# Nanobody substitutions against a Neisseriaceae thermonuclease family protein

An aspartate marks this site, sitting on a strand just before the chain turns through an arginine and a tyrosine. It belongs to a thermonuclease family protein from Neisseriaceae, and the binder is a 120-residue nanobody.

Target sequence, possibly one domain of the protein: MWRYVLAIFWLCAYFSAPATAAPSGSLKDTRLNCRVVGISDGDTITCLAAATPHRIRLAGIDAPESKQAYGRRAKQALSQYIYRRNVYIRISDTDRYGRLVGTVYLDGSDINRQMIAAGWAWAYRRYAGADYINAEATARRQKRGLWQDANPVYPQDFRHQRPE

Starting nanobody: EVQLVESGGGLVQPGGSLRLSCTTSTSLGNILRMGWYRQAPGKQRELVASISLGGNTYYADSMKGRFTISRDNARNTVFLEMNNLTTEDTAVYYCNARVLIGGTTIPDYWGQGTQVTVSS

The predicted pose of the binder on its target:
Amino acid sequence: MWRYVLAIFWLCAYFSAPATAAPSGSLKDTRLNCRVVGISDGDTITCLAAATPHRIRLAGIDAPESKQAYGRRAKQALSQYIYRRNVYIRISDTDRYGRLVGTVYLDGSDINRQMIAAGWAWAYRRYAGADYINAEATARRQKRGLWQDANPVYPQDFRHQRPE
Amino acid sequence: EVQLVESGGGLVQPGGSLRLSCTTSTSLGNILRMGWYRQAPGKQRELVASISLGGNTYYADSMKGRFTISRDNARNTVFLEMNNLTTEDTAVYYCNARVLIGGTTIPDYWGQGTQVTVSS
């Protein structure tokens, strides 16, 4: 009786998976979990993660400057929303001074958008999506927050009138 | 662990040019900011240039527009183009990356350095 030896040739083809396409200029969402320990103004906070404080610039919005009309009100509104709360930050960029640029979420709610919707910030049109622009338009129509002013000054224009 | 592999250093005459490369073991989309630092003998390490996840660049004032940082996301590589080099540019050049780990920690990673020597 012949013993049949099935030689199974394992072709170990090292299949080179196609290189994963890196996003071209698009930011990856990177989530930082932290507790808000400081509010600097209506679009800048300090958030503590693993004993390290991080400065966060709220992406896509521009709040009145600290010395600008409504600046203190915008800061107070942001503080009422998130001060001493645990949030997560969807990081979209950084600057050279170590600020993280991102979207602040509290319990699933977009706080950057809430600042616009309540009338405490402009949509920063260069970087803001349609949702933020529409939230601003609604806040303007309903005369919320800073939109009670007939002629509110855009923060970039205020900065140019008052050199540092 | 993120590994940074530098290349492109070497000997160049004054007025010459070099391009440094830093290739990362992870996608650049996972890196919040990359930078080039240098350290000349007897001096402190200093920032030369950096580029953010969003593509925003910074240059130290002493570079006076001679250096350009750029990135190639497809190759996980950051470049430093160095032009009009002088002997004062002689240093070890280090690649650095700031990376978010575990949703809470933002450590810095460093390459081993590449020597740039500018001499006649």

Each effect reflects how a modelled interface is rated, so structures and outcomes alike are computed, not measured. Numbering runs sequentially along each chain, with no antibody scheme.

The aspartate is target D93, which initially hydrogen-bonds to binder S52, G54 and N56 in CDR2. Binder L32 and R33 in CDR1 lie along the same strand, and binder Y58 meets target R96 in the turn. CDR3 covers target residues 30 to 33, H54 and L100. A script chooses the substitutions, and each step is compared with the running best, at first the starting design. Only improvements are carried forward.

## Step 1: S52N/T104I

S52N/T104I is predicted to be strongly deleterious. Binder S52 hydrogen-bonds to target D93 in the starting design, while binder T104 only grazes target L32, N33, A49 and A50. Asparagine can also donate a hydrogen bond, but its longer reach may not suit the spacing. The variant has no reliable placement on the target, and either substitution could be responsible.

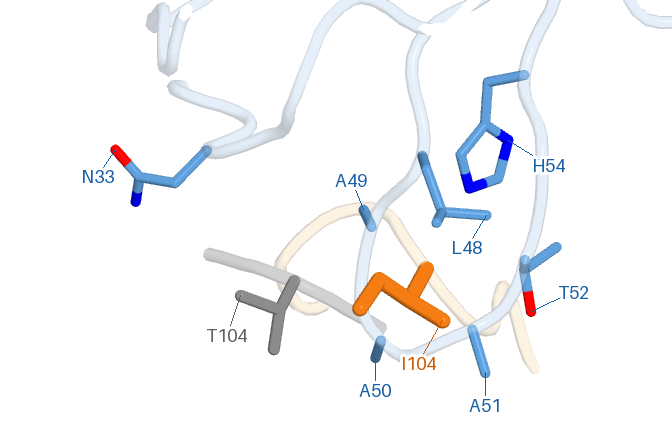
T104I near target N33, A49 and A50, with the old side chain gray, the new one orange and target residues blue. The close-ups each come from a single predicted structure, whose polar contacts are dashed; a bond that most other predictions lack is treated as absent in the text.

## Step 2: S52I/Y58H/T104D/T105S

Together, S52I/Y58H/T104D/T105S are predicted to be highly deleterious. Isoleucine has no hydroxyl to offer target D93, and histidine shrinks the ring of binder Y58, which stacks against and hydrogen-bonds to target R96. The two CDR3 threonines have only marginal contacts to lose. No dependable complex emerges, and the four effects cannot be separated.

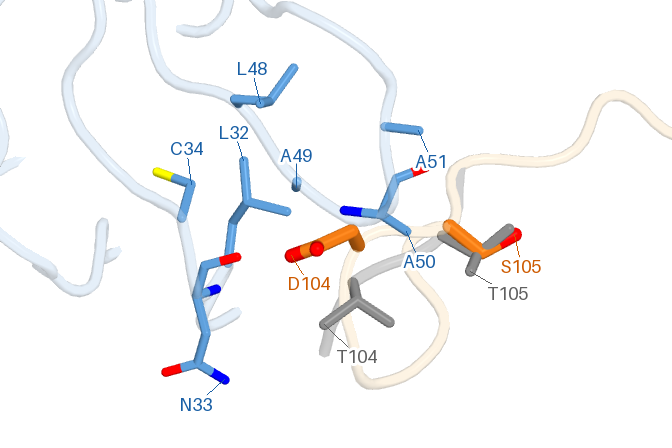
T104D and T105S beside target L32, N33, A49 and A50.

## Step 3: S52L

S52L alone is predicted to be strongly deleterious. The serine's hydrogen bond to target D93 is impossible for leucine, and the nanobody no longer docks convincingly. A likely reading is that a bulky hydrocarbon crowds the carboxylate while giving it no polar partner.

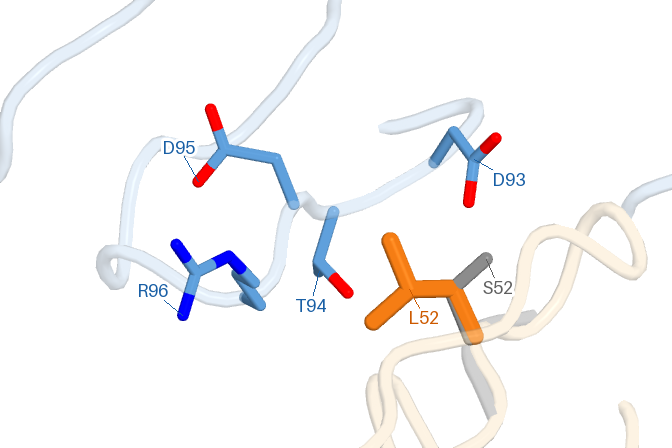
S52L beside target D93, T94, D95 and R96.

## Step 4: L32Y/L100W

The prediction for L32Y/L100W is severely deleterious. In the running best, binder L32 rests on target I91 and makes a backbone hydrogen bond to target T94. Binder L100 lies against target T30, R31 and L32. Rigid aromatic rings may be too large for spaces that leucine fills, though the variant's position is too uncertain to show a particular clash.

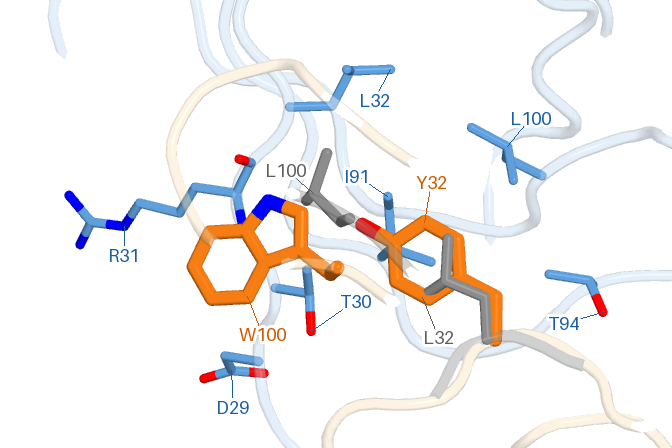
L100W and L32Y among target T30, R31, L32, I91 and T94.

## Step 5: L32T/S52Y/L53R/G103E

L32T/S52Y/L53R/G103E is predicted to be deleterious by a wide margin. Threonine offers target I91 less nonpolar surface, and tyrosine moves the hydroxyl that serves target D93 far outward. Charges also arrive at binder 53, which brushes target K28, S92 and D93, and at binder 103, whose backbone pairs with target N33. Any of these could explain why the binder finds no settled position.

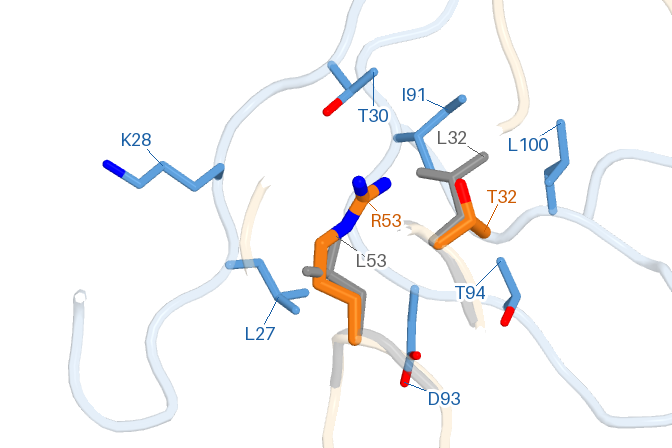
L53R and L32T near target L27, K28, I91 and D93.

## Step 6: I106H

By itself, I106H is predicted to be sharply deleterious. Binder I106 in CDR3 nestles against target H54 and L100, whereas the histidine variant yields no credible complex. This patch appears to prefer a branched aliphatic side chain to a flat, polar ring.

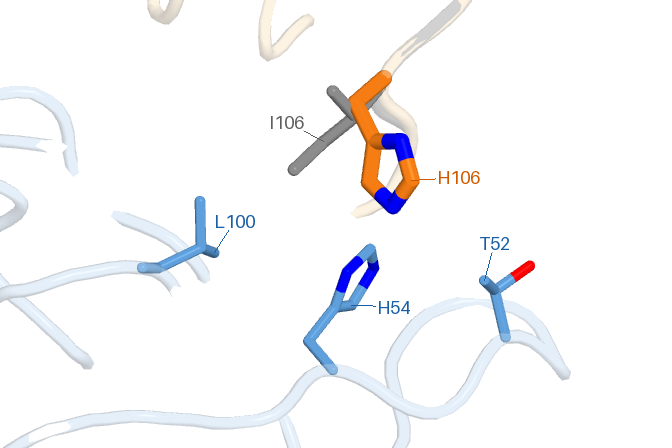
I106H next to target T52, H54 and L100.

## Step 7: L53W/L100Y/G103R/T104H

A strongly deleterious effect is predicted for L53W/L100Y/G103R/T104H. All four side chains grow. Binder L53 and T104 touch the target only lightly beforehand, but L100 covers target residues 30 to 32 and G103 pairs with the backbone of target N33. Crowding is plausible, although without a trustworthy arrangement it cannot be traced to any one substitution.

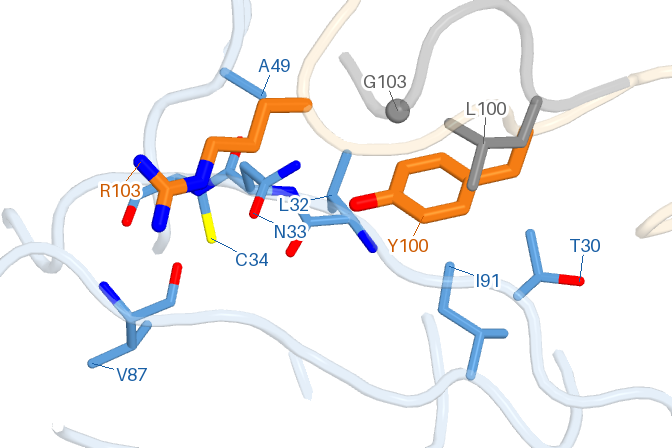
L100Y and G103R near target T30, L32, N33 and A49.

## Step 8: L32S

L32S is predicted to be highly deleterious, with no other substitution involved. Serine could in principle keep the backbone hydrogen bond to target T94, but it cannot match leucine's packing on target I91. The binding mode becomes uncertain. Leucine's size and shape probably matter here, either for that contact or for holding CDR1 in place.

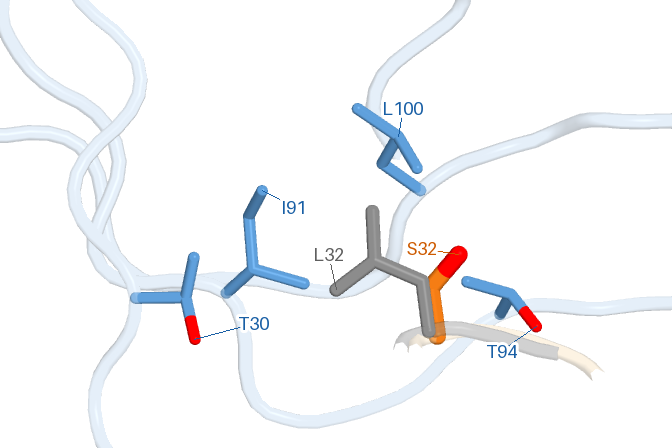
L32S with target T30, I91, T94 and L100.

## Step 9: Y58K/R98L

The pair Y58K/R98L is predicted to be strongly deleterious. Lysine replaces the ring and hydroxyl that engage target R96 with a positive charge, which could repel the arginine. Binder R98 only skims target G98 and L100 at this stage. The variant has no well-defined placement, and a contribution from R98L cannot be excluded.

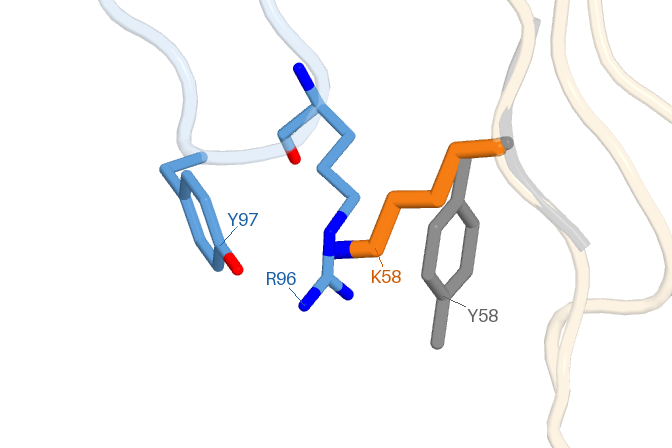
Y58K facing target R96 and Y97.

## Step 10: N30K

N30K is predicted to be beneficial. Binder N30 in CDR1 has no lasting contact with the target, whereas K30 lies against target T30. Lysine's long methylene chain can supply packing that asparagine is too short to make, which may account for the gain. The N30K design becomes the running best.

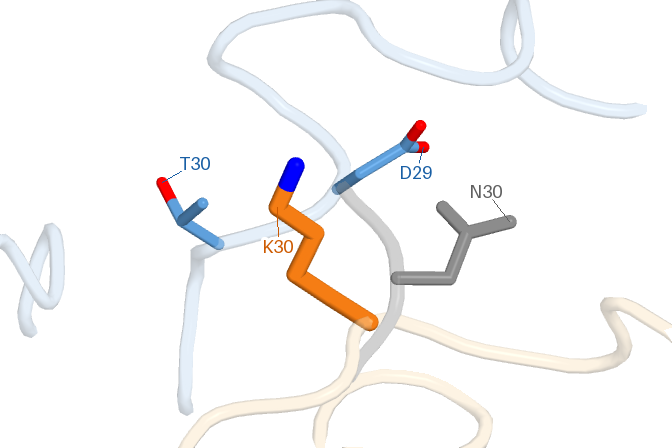
N30K beside target D29 and T30.

## Step 11: R33H/G54I/G103R/I106L

As a set, R33H/G54I/G103R/I106L is predicted to be beneficial. Binder R33 hydrogen-bonds to target T94. H33 keeps a bond to that residue, packs on target T94, R96, Y97 and G98, and hydrogen-bonds to the backbone of target D95, R96 and G98. The compact ring seems to fit the turn well. Binder I54 retains glycine's backbone bond to target D93 and adds packing on target P23 and D93.

Binder R103 preserves the backbone pairing with target N33 and forms a salt bridge with target D29, though it also lies against the like-charged target R31. Binder L106 stays on target H54 and L100 but leaves target L32.

Elsewhere, binder L47 in the framework settles on target R96 and Y97, and binder L32 regains its backbone bond to target T94. Binder N56 loses its bond to target D93, and binder L100 slips off target R31 and L32. No single substitution can be credited, and all four enter the running best. G103R is also part of step 7, which shows how little a group's outcome says about one member.

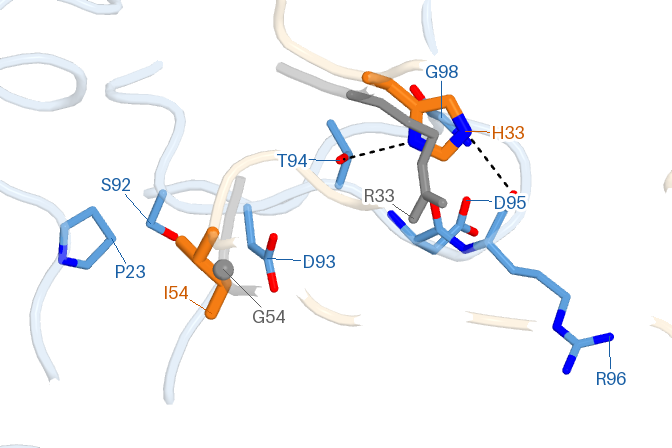
R33H and G54I along target P23, D93, T94, D95, R96 and G98.

## Step 12: S50L/S52G/L53Y/I54Q

S50L/S52G/L53Y/I54Q is predicted to be severely deleterious. It removes the hydroxyls of binder S50 and S52, which bond to the target R96 backbone and to target D93, respectively. It also replaces binder L53, now packed on target L27, I91 and D93, and binder I54, packed on target P23 and D93. With so much of CDR2 altered, the variant cannot be placed reliably and the cause stays unresolved.

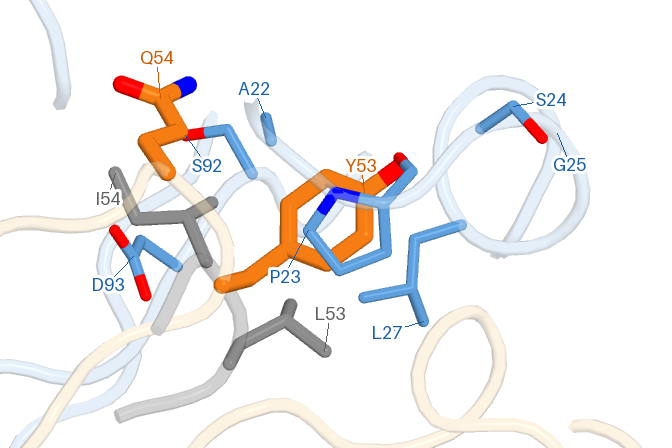
L53Y and I54Q near target P23, L27, S92 and D93.

## Step 13: M34Q/N56R

The predicted effect of M34Q/N56R is beneficial. Binder N56 has only a glancing contact with target D93 by now, but R56 forms a salt bridge with it and packs on target Y127. Binder Y59 also gains a backbone hydrogen bond to target R96. Neither methionine nor glutamine at binder 34 makes steady target contact. The new charge pair is the more obvious explanation, although N56R is not tested alone. Both substitutions join the running best.

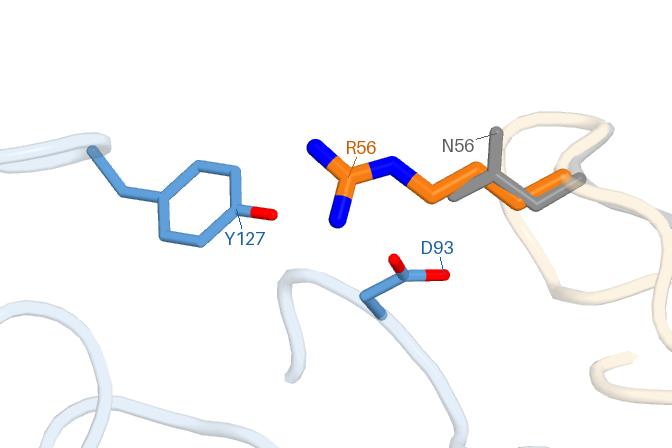
N56R with target D93 and Y127.

## Step 14: P107E

P107E is predicted to be neutral. Binder P107 has no persistent target contact, and glutamate adds a hydrogen bond to target T52. Meanwhile binder L106 picks up target L32 and binder L100 loses target T30. These changes may offset each other, or the new bond may add little because water competes for it. The running best keeps its proline.

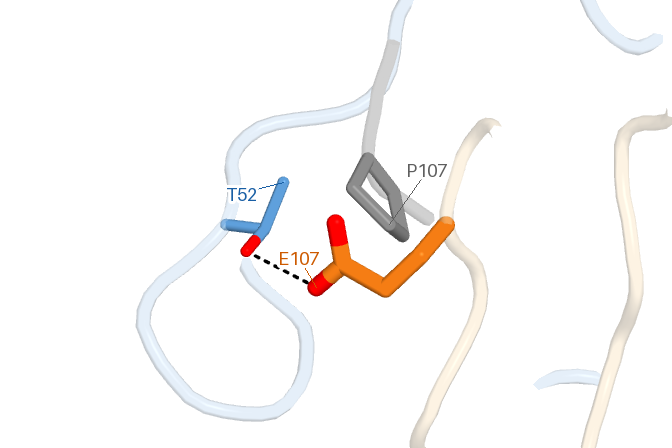
P107E beside target T52.

## Step 15: S52Y

On its own, S52Y is predicted to be strongly deleterious. Binder S52 still hydrogen-bonds to target D93 in the running best, and the tyrosine variant has no convincing docked arrangement. A hydroxyl alone appears insufficient, and it probably has to sit on a short side chain.

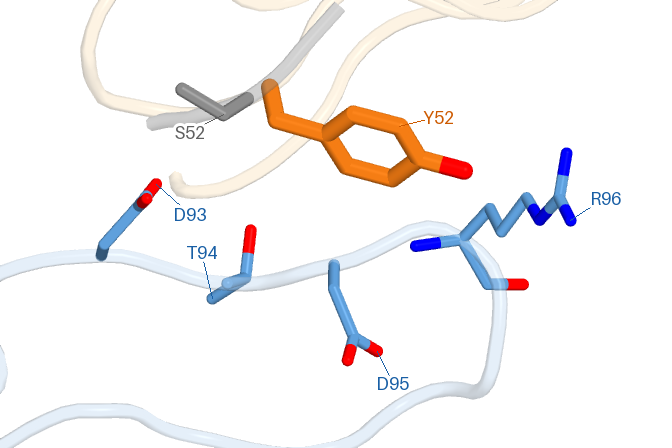
S52Y against target D93, T94, D95 and R96.

## Step 16: S52R/Y58A

For S52R/Y58A, the prediction is heavily deleterious. Arginine complements the charge of target D93 but is far longer than the serine bonded there, while alanine removes the ring that rests on target R96. No dependable complex results. The outcome fits a need for serine at binder 52, though losing Y58 could also explain it.

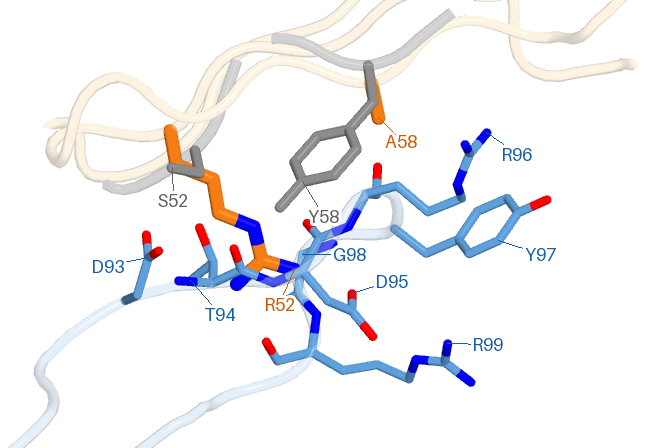
S52R and Y58A along target D93, R96 and Y97.

## Step 17: L32V/S50K/R98N/T105I

L32V/S50K/R98N/T105I is predicted to be strongly deleterious. Valine reshapes binder 32, whose backbone bonds to target T94, and lysine puts a positive charge where binder S50 bonds to the target R96 backbone. Asparagine is probably too short to replace binder R98, which now hydrogen-bonds to target H54 and the target G98 backbone. Binder T105 merely brushes target L32 and A50. The variant's placement is uncertain, and the four substitutions cannot be told apart.

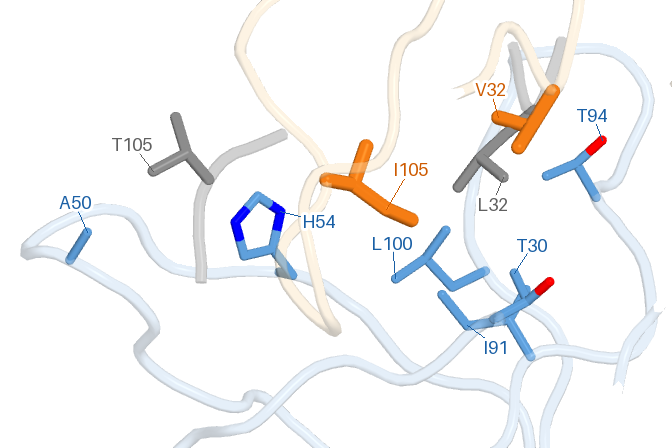
T105I and L32V near target A50, H54, I91 and T94.

## The resulting design

The overall best is the design from step 13, carrying N30K/R33H/M34Q/G54I/N56R/G103R/I106L. It is predicted to be far better than the start, with a confidently modelled interface.

Final sequence: EVQLVESGGGLVQPGGSLRLSCTTSTSLGKILHQGWYRQAPGKQRELVASISLIGRTYYADSMKGRFTISRDNARNTVFLEMNNLTTEDTAVYYCNARVLIGRTTLPDYWGQGTQVTVSS

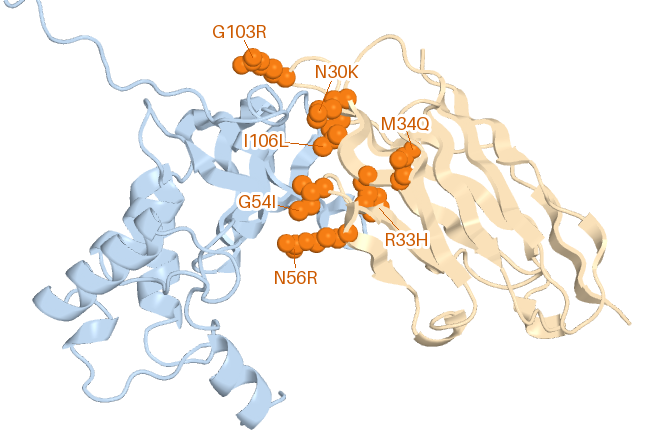
The whole final complex, with the target pale blue, the binder pale orange and side chains that differ from the start as orange spheres.

## What the target wants from a binder

The predictions favor a binder that follows the target's strand and turn from I91 to G98. At target D93, they favor a small hydroxyl at binder 52, backbone hydrogen bonds from binder 53 and 54, and an arginine reaching in from binder 56. Every variant that replaces S52 fares much worse, with leucine and tyrosine each tested alone.

Around the turn, the favored design has histidine at binder 33 and serine at 50 bonding to the target backbone, with binder L47 and Y58 covering target R96. Binder R98 links target G98 and H54. Support for these choices, as for R56, I54 and R103, comes from modelled contacts and grouped substitutions.

Single substitutions support leucine at binder 32, lysine at binder 30 against target T30, and an aliphatic side chain at binder 106 against target H54 and L100. The predictions argue against bulk at binder 52, serine at 32 and histidine at 106, and they show no gain from the extra hydrogen bond at binder 107.